Side-chain changes in a minibinder against an Actinomadura TIR domain protein

The target is a Toll/interleukin-1 receptor (TIR) domain-containing protein from Actinomadura.

Target sequence: MGVRQEVNGNGHLFFVSYSHSPTGGSWSYDADQNVRDFFELLSYNLSQLVPRTVGAEDPGFMDGLLNPGGEWTNELLQAIGTCQVFVALINPPYVTSEWCGMEWYAFARRQVRLQSGEDTANRTAFMPVIWAPWQRTEELPKAIRDVQRFNPDNLPQDILGHYRHDGLLGLYQTGRRDAYGAVVWRLAQKIALFLDSHVVEPRVLKREDLRDAFQEAP

Starting binder sequence: RYDQFSDLEIQAMIEALLRFFPDSGEIARRAFRAGERSADLLWYLDRKPRRNPAFRAEADRLLAEAR

A model of the two together, with the target as the first chain:
């Protein structure tokens, strides 16, 4: 009950972790636009669902200054170390990205507690989203396998089927705008529900303390 | 979307960024000096002042001085 504001009142509600290819790889400027659009919509939805104090940070954080050279900033470390929910956009490049594995590692070091003060048995502060399906069967790293992927509820089965088959990016790219919006709204609702009952304790790591959580990939 | 910012406005925001978030500012400055006007850079700069009054005030001041 009474400590929610002291622990998470001014920080970002969520952090978006996603894989990028800064130099002509499999990504394009269109892929970055798709992630920014997702981020803006999720941020807006949460601003409608979660009351915020004056002076609070934006609802979300996404590192728009992604550098191919891999320079970590204090801003990035602070965001991962103080946000409340880690939203991972899972696709094949994500699960092999050292950078994303280090972001995951940093957040995985955070302690999650119920508002009552008790530790939670599960790490429900991760929200791995099916961003795009993988083209081949690849084993997910244990770090990702150990966390339940976001699965929206209270949606028609055809929408759920398309989300599971195509991922959020697939819904966006195939023009299924209503289904995309519905899934992102359910994600925002799930985050809002989590914030209502949980607190994630701050823990800001230094760059040198980070590891690639995906190191044991199959 | 990056069309909404002049080079002068971008420069002022980067100078403010260097003051408040030096390592982020350096990354932004290198990208801008390399001629990059990417949507990612402009999105980052546009979003940065939204809820930080000190940053917004400094960027506005630097822009006014440059004009």
């Amino acid at each position: 009950m009474g400590v929610r504001q002291e622990v998470n009142g001014n920080g970002h509600l969520f952090f978006v972790s996603y894989s990028h290819s800064p130099t002509g790889g499999s990504w394009s400027y269109d892929a970055d636009q798709n992630v920014r659009d997702f981020f803006e919509l999720l941020s807006y939805n949460l601003s409608q669902l979660v009351p915020r104090t004056v002076g609070a940070e934006d609802p979300g954080f996404m590192d728009g200054l992604l550098n191919p050279g891999g320079e970590w900033t204090n801003e990035l470390l602070q965001a991962i170390g103080t946000c409340q929910v880690f939203v991972a956009l899972i696709n094949p490049p994500y699960v092999t990205s050292e950078w994303c594995g280090m972001e995951w590692y940093a957040f995985a070091r955070r302690q999650v507690r119920l508002q009552s003060g008790e530790d939670t048995a599960n790490r429900t502060a991760f929200m791995p989203v099916i961003w795009a399906p993988w083209q081949r069967t690849e084993e997910l790293p244990k770090a990702i396998r150990d966390v339940q992927r976001f699965n929206p509820d209270n949606l028609p089965q055809d929408i759920l089927g398309h989300y599971r088959h195509d991922g959020l990016l697939g819904l966006y790219q195939t023009g299924r705008r209503d289904a995309y919006g519905a899934v992102v709204w359910r994600l925002a609702q799930k985050i809002a529900l989590f914030l209502d009952s949980h607190v994630v304790e701050p823990r800001v790591l230094k760059r040198e303390d980070l590891r690639d959580a995906f190191q044991e990939a199959p | 979307r990056y069309d909404q910012f002049s080079d002068l406005e971008i420069q002022a925001m980067i100078e403010a960024l260097l003051r408040f978030f030096p390592d982020s500012g350096e990354i932004a400055r290198r990208a801008f000096r390399a001629g990059e006007r990417s949507a990612d850079l402009l999105w980052y700069l546009d979003r940065k002042p939204r809820r930080n009054p000190a940053f917004r005030a400094e960027a506005d001041r630097l822009l006014a001085e440059a004009r």

All structures and effects on binding here are computed predictions, plausible estimates that have not been measured.

The first variant carries Ala59→Val in helix 4 of the binder, and our model suggests that it enhances recognition of the target. Neither alanine nor valine holds a lasting contact with the target, so the interface does not explain the gain. The larger hydrophobic side chain might settle the binder's own fold, but that is conjecture. Val59 becomes part of the parent sequence, the best design so far, on which each new variant is built.

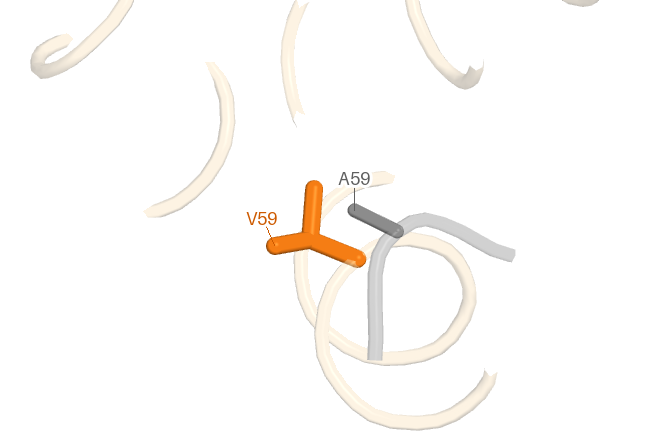
Ala59→Val, with no target residue near enough to draw; in the close-ups the old side chain is gray, the new one orange and target residues blue. Throughout, dashed lines are the polar contacts of just the one model drawn; the text follows the consensus of the predictions, so the two can differ.

Against the target, the form with Asp23→Ser and Ser24→Arg is predicted to perform far worse than the parent sequence. In the parent, these helix 2 neighbors work side by side: Asp23 rests against the target's Thr73 and Asn74 and hydrogen bonds to the Asn74 backbone, while Ser24 hydrogen bonds to the target's Glu75. The variant cannot be placed reliably on the target, so its contacts are unknown. Serine may be too short to replace aspartate, or arginine too long to replace serine, and the pair does not separate these possibilities. Both changes are dropped.

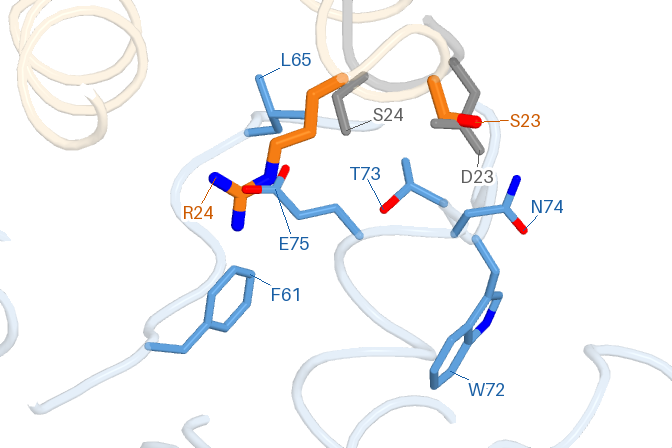
Asp23→Ser and Ser24→Arg laid onto the parent's pose, with target Phe61, Leu65 and Trp72 through Glu75.

So, the variant with Ala28→Asp and Arg30→Lys versus the parent sequence: the variant is expected to bind far more weakly. Both positions are in helix 2, where Ala28 just grazes the target's Leu65 and Arg30 forms a salt bridge with the target's Glu71. Again the model finds no dependable binding arrangement. Lysine preserves the positive charge, whereas aspartate puts a carboxylate beside a hydrophobic leucine and is also a poor helix former. That makes Asp28 the likelier culprit, though it is not tested alone. The parent stays.

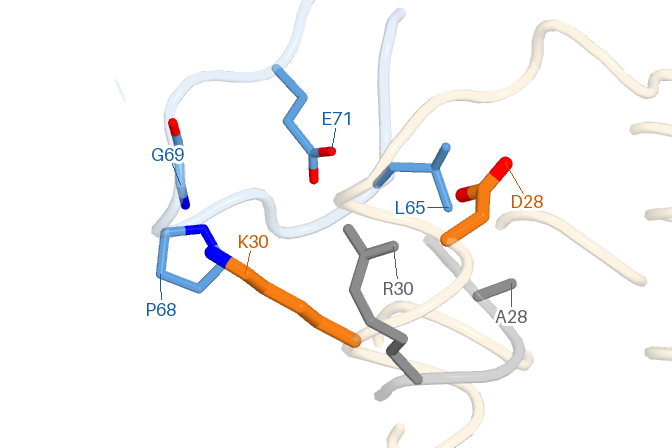
Ala28→Asp and Arg30→Lys laid onto the parent's pose, near target Leu65, Pro68, Gly69 and Glu71.

Flagging Asp23→Glu with Ile27→Leu: predicted to be looser than the parent sequence. Glu23 keeps the contact with the target's Thr73 and the hydrogen bond to the Asn74 backbone, but no longer nestles against Asn74. One helical turn along, Ile27 lies against the target's Leu65 and Glu71, and leucine keeps Glu71 while trading Leu65 for the polar Asn67. The binder's Asp40 also loses touch with the target's Leu66. Both changes are chemically mild, so the loss may reflect a need for a precise shape here, with neither one singled out. Neither is kept.

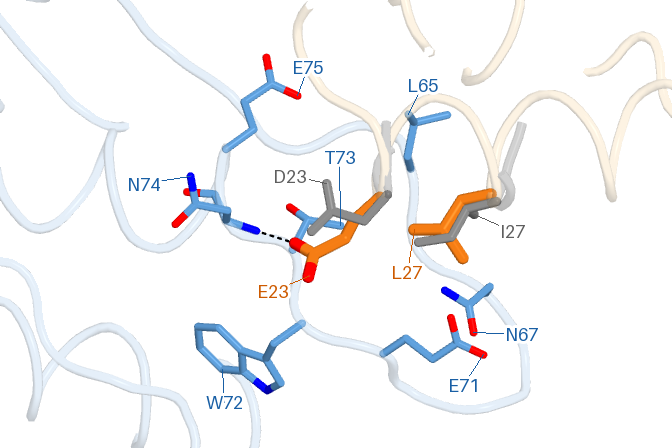
Asp23→Glu and Ile27→Leu, with target Leu65, Asn67 and Glu71 through Glu75.

For Ile27→His, our model suggests that the change hinders recognition of the target. Histidine gives up the contact with the target's Glu71, lies along Leu65, Leu66 and Asn67, and hydrogen bonds to Asn67 and the Leu66 backbone. Elsewhere, the binder's Arg47 gains a hydrogen bond to the target's Ser43, and the binder's Asp40 again leaves Leu66. New hydrogen bonds need not be a net gain, since polar groups must shed water to make them. A compact, branched hydrophobic residue seems to suit this spot better, and Ile27 stays.

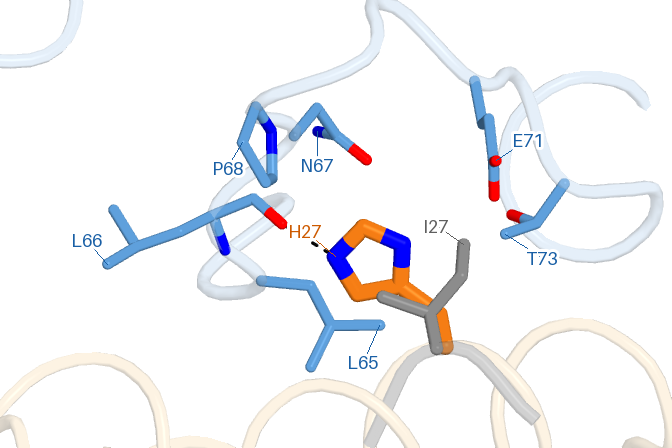
Ile27→His, with target Leu65 through Pro68, Glu71 and Thr73.

Against the target, the Ala39→Trp form is modelled as performing far worse than the parent sequence. The binder's Ala39, in helix 3, only brushes the target's Asp30 and Arg36. Tryptophan instead leans on the target's Tyr29. An aromatic pairing can be favorable, but the large ring probably fits poorly where a methyl group already reaches the target's charged surface. Alanine is retained.

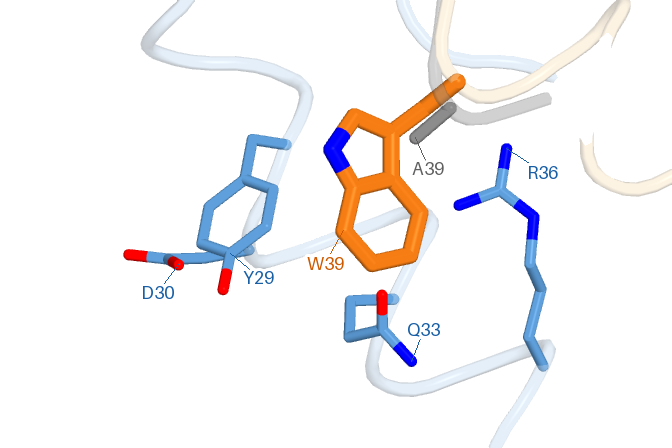
Ala39→Trp, with target Tyr29, Asp30, Gln33 and Arg36.

So, the Ala31→Arg variant versus the parent sequence: the variant is predicted to bind tighter. Ala31, in helix 2, has no persistent contact with the target. Arginine is long enough to reach the target's loop and hydrogen bond to the backbone of Leu65, a natural role for a guanidinium group facing a carbonyl oxygen. This added link is the likely source of the gain. The contact between the binder's Asp40 and the target's Leu66 disappears here too, so losing it does not by itself spoil a design. Arg31 joins Val59 in the parent sequence.

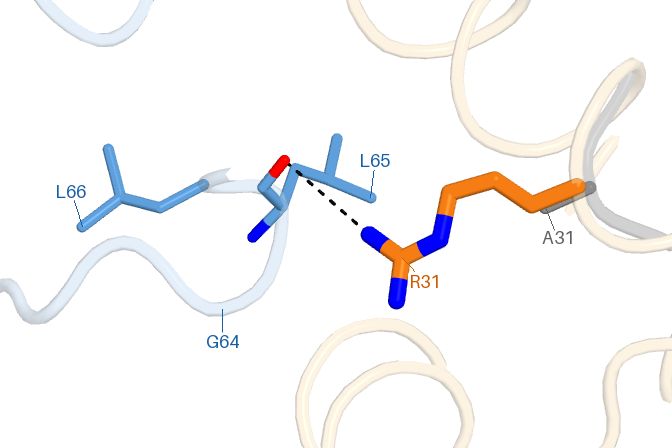
Ala31→Arg, with target Gly64, Leu65 and Leu66.

Flagging Arg31→Ile: expected to be far looser than the parent sequence. Isoleucine cannot make the hydrogen bond to the target's Leu65 backbone and only skims Leu66. Meanwhile, the binder's Asp40 meets Leu65 and moves away from the like-charged target Asp30, and the binder's Arg51 gains a salt bridge with the target's Glu40, but these shifts do not rescue the variant. Taken with alanine, this suggests that position 31 benefits from reach and a hydrogen bond donor, and that hydrophobic bulk is no substitute even beside leucines. Arg31 stays.

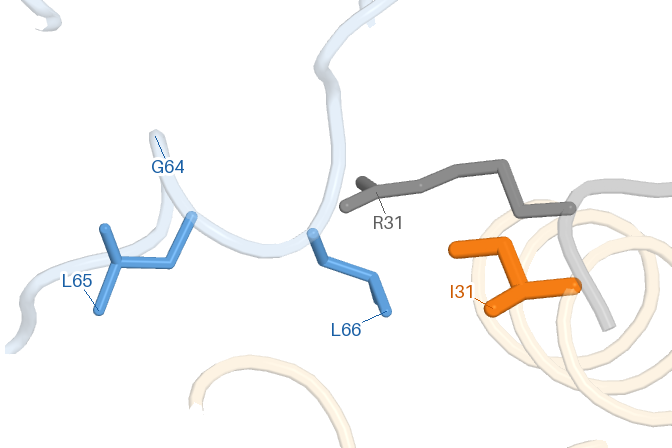
Arg31→Ile, with target Gly64, Leu65 and Leu66.

With Ser24→Lys and Leu41→Val together, our model suggests that recognition of the target is severely hindered. In the parent, Ser24 hydrogen bonds to the target's Glu75, and Leu41, in helix 3, makes glancing contact with the target's Leu65. The variant yields no trustworthy placement. Both variants with a long, positive residue at position 24 have now behaved this way, which hints that there is little room there despite the nearby glutamate. Each carries another change, however, and the shorter, less helix-friendly valine could be at fault here. Both changes are discarded.

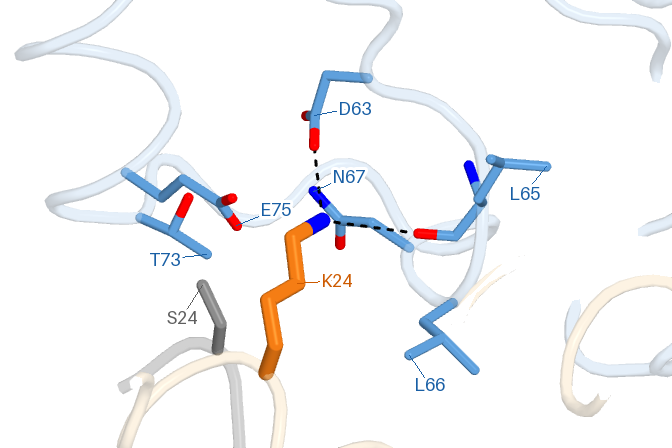
Ser24→Lys, with target Asp63, Leu65, Leu66, Asn67, Thr73 and Glu75.

Against the target, the form with Arg37→Gln and Trp43→Asp is predicted to perform far worse than the parent sequence. The binder's Arg37 is in a loop and has no regular target partner. Its Trp43, in helix 3, sits against the target's Arg36, Phe39 and Met62 and hydrogen bonds to the target's Glu40. The model cannot settle on a binding mode for the variant. Aspartate would remove a broad nonpolar surface and put a negative charge near that glutamate, so the loss of tryptophan is the probable cause, although it is not isolated. The parent is unchanged.

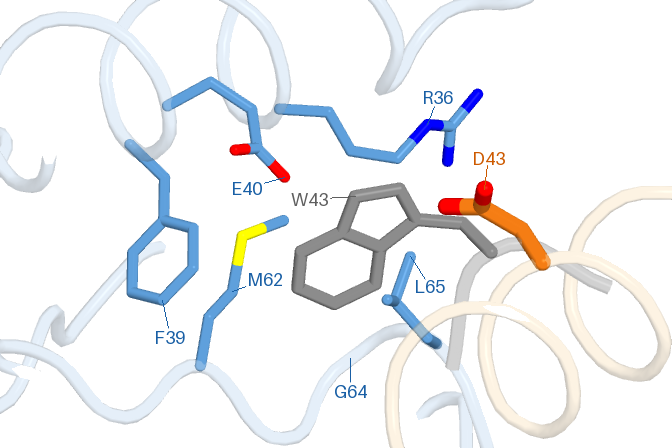
Trp43→Asp, with target Arg36, Phe39, Glu40, Met62, Gly64 and Leu65.

So, the variant with Leu41→Met and Pro49→Tyr versus the parent sequence: the variant is computed to bind tighter. Both changes are in helix 3. Where leucine grazes the target's Leu65, methionine lightly touches Gly64 as well. Position 49 stays out of regular contact as either proline or tyrosine, and the binder's Arg51 loses a salt bridge with the target's Asp58. These contacts do little to explain the gain. Flexible methionine may fit the loop better, or removing proline may steady the helix that carries the binder's Arg47, Lys48 and Arg50. The credit cannot be divided, and both changes enter the parent sequence.

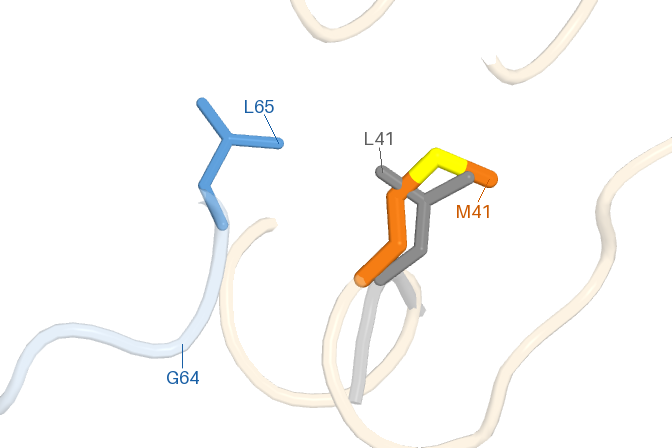
Leu41→Met, with target Gly64 and Leu65.

Flagging Arg1→His: probably indistinguishable from the parent sequence in predicted binding. The binder's N-terminal arginine forms a salt bridge with the target's Asp37, and histidine has no stable contact in its place. An ion pair at a chain end is likely to be mobile and exposed to water, which could explain why it is worth so little. With nothing gained, Arg1 stays.

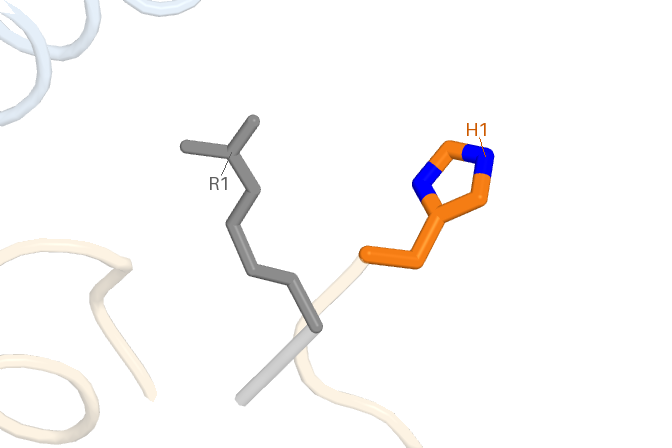
Arg1→His, with the parent binder laid onto the new pose and no target residue near enough to draw.

For Arg47→Ala, our model suggests that the change greatly hinders recognition of the target. From helix 3, Arg47 lies against the target's Phe39, forms salt bridges with its Glu40 and Asp58, and hydrogen bonds to its Ser43. Alanine does none of this. The binder's Arg51 picks up salt bridges to those same acidic residues, yet does not make up the loss. Nearby positive charge therefore seems insufficient: this site appears to need an arginine placed so that it also covers the phenylalanine. Arg47 is kept.

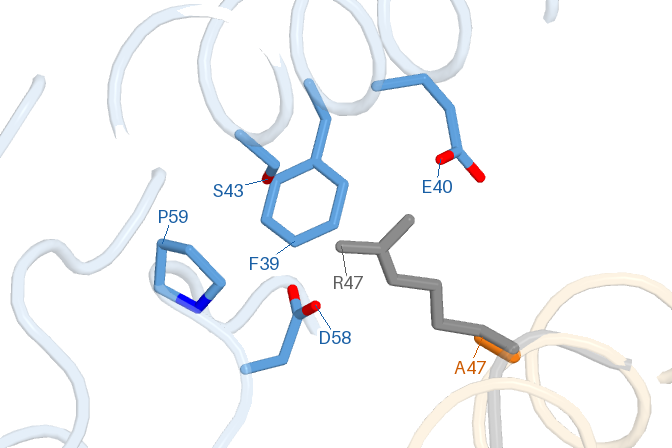
Arg47→Ala, with target Phe39, Glu40, Ser43, Asp58 and Pro59.

Against the target, the form with Asp23→Asn and Arg50→Ser is expected to perform far worse than the parent sequence. Asn23 preserves the contact with the target's Thr73 and the hydrogen bond to the Asn74 backbone. Ser50, in helix 3, loses arginine's salt bridge with the target's Glu40. The binder's Arg47 also loses its bridge to that glutamate, and Ile27 comes away from the target's Leu65. The contacts point toward Arg50 and the pairing around Glu40, but a cost from neutralizing Asp23 cannot be excluded. Neither change is carried forward.

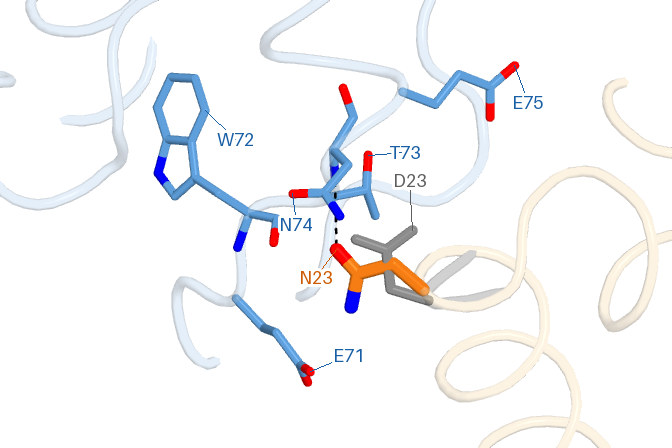
Asp23→Asn, with target Glu71 through Glu75.

So, the Arg30→Ala variant versus the parent sequence: they are predicted to bind about the same. The salt bridge from helix 2 to the target's Glu71 disappears, while the binder's Met41 gains a backbone-to-backbone hydrogen bond with the target's Gly64. Either the bridge contributes little or the new bond offsets it. This tolerance adds to the suspicion that Asp28 caused the trouble in the earlier pairing with Lys30. Arg30 remains in the parent.

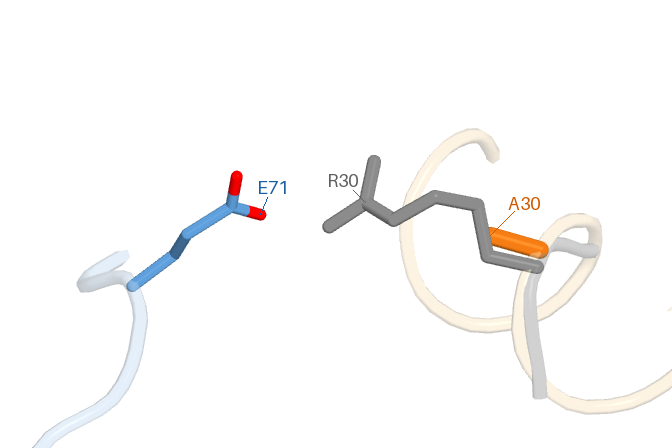
Arg30→Ala, with target Glu71.

Flagging Arg30→Tyr: likely on a par with the parent sequence, according to the model. Tyrosine also gives up the bridge to the target's Glu71 and finds no lasting partner. The binder's Ile27 loses contact with Glu71 as well, and Arg1 comes to rest against the target's Gln33. With both a small and an aromatic replacement tolerated, the bridge looks dispensable. The parent stays as it is.

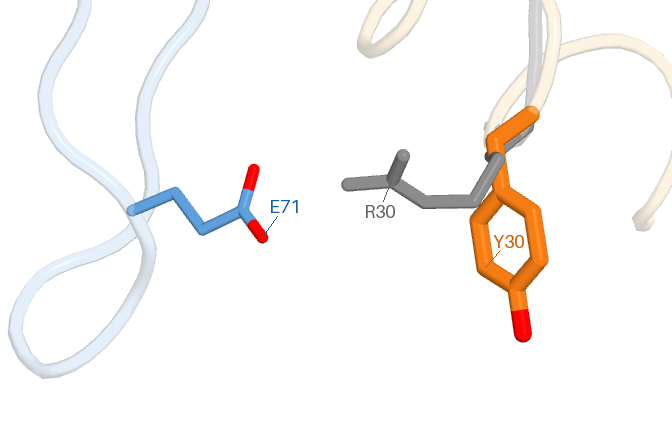
Arg30→Tyr, with target Glu71.

For Tyr2→Trp, our model suggests that the change has no appreciable effect on recognition of the target. In the binder's N-terminal loop, tyrosine brushes the target's Gln33 and Arg36, and tryptophan extends this light contact to the target's Asp30. A larger ring presumably adds little when it only skims a polar surface. Tyr2 is retained.

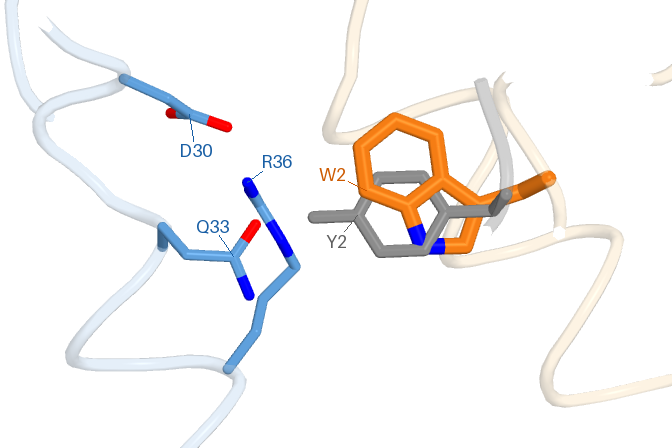
Tyr2→Trp, with target Asp30, Gln33 and Arg36.

The best design overall carries Ala31→Arg, Leu41→Met, Pro49→Tyr and Ala59→Val. It is predicted to bind far better than the starting binder, and its interface is modelled with confidence.

Final binder sequence: RYDQFSDLEIQAMIEALLRFFPDSGEIARRRFRAGERSADMLWYLDRKYRRNPAFRAEVDRLLAEAR

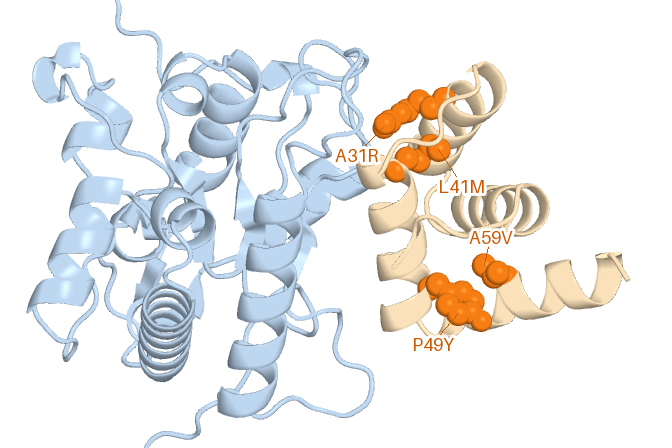
The whole final complex, with the target pale blue, the binder pale orange and the side chains that differ from the start as orange spheres.

For this target, the predictions favor a binder whose helix 3 combines a large aromatic residue with well-placed positive charge. Trp43 covers the target's Arg36, Phe39, Met62 and Gly64, while Arg47 spans the target's Phe39, Glu40, Ser43 and Asp58, and Arg50 also pairs with that Glu40. The evidence is most direct for Arg47, since the other two are changed only in pairs. The binder's Tyr44 and Lys48 engage the target's Glu75, but their importance is untested.

On helix 2, the predictions favor branched, hydrophobic Ile27 against the target's Leu65, Leu66 and Glu71, and a long hydrogen bond donor, Arg31, reaching the Leu65 backbone. Short, polar Asp23 and Ser24 are the safest choices for the target's Asn74 backbone and Glu75, though neither is changed alone. Met41 with Tyr49, and Val59, are also favored, for reasons the contacts leave unclear. Binder positions 1, 2 and 30 tolerate the single changes tried.

The predictions argue against removing Arg47, and against tryptophan at binder position 39, histidine at 27 and isoleucine at 31. Less certainly, they disfavor long positive residues at 24, aspartate at 28 or 43, and serine at 50. Throughout, an extra hydrogen bond or salt bridge seems to help only where the side chain also fits its place.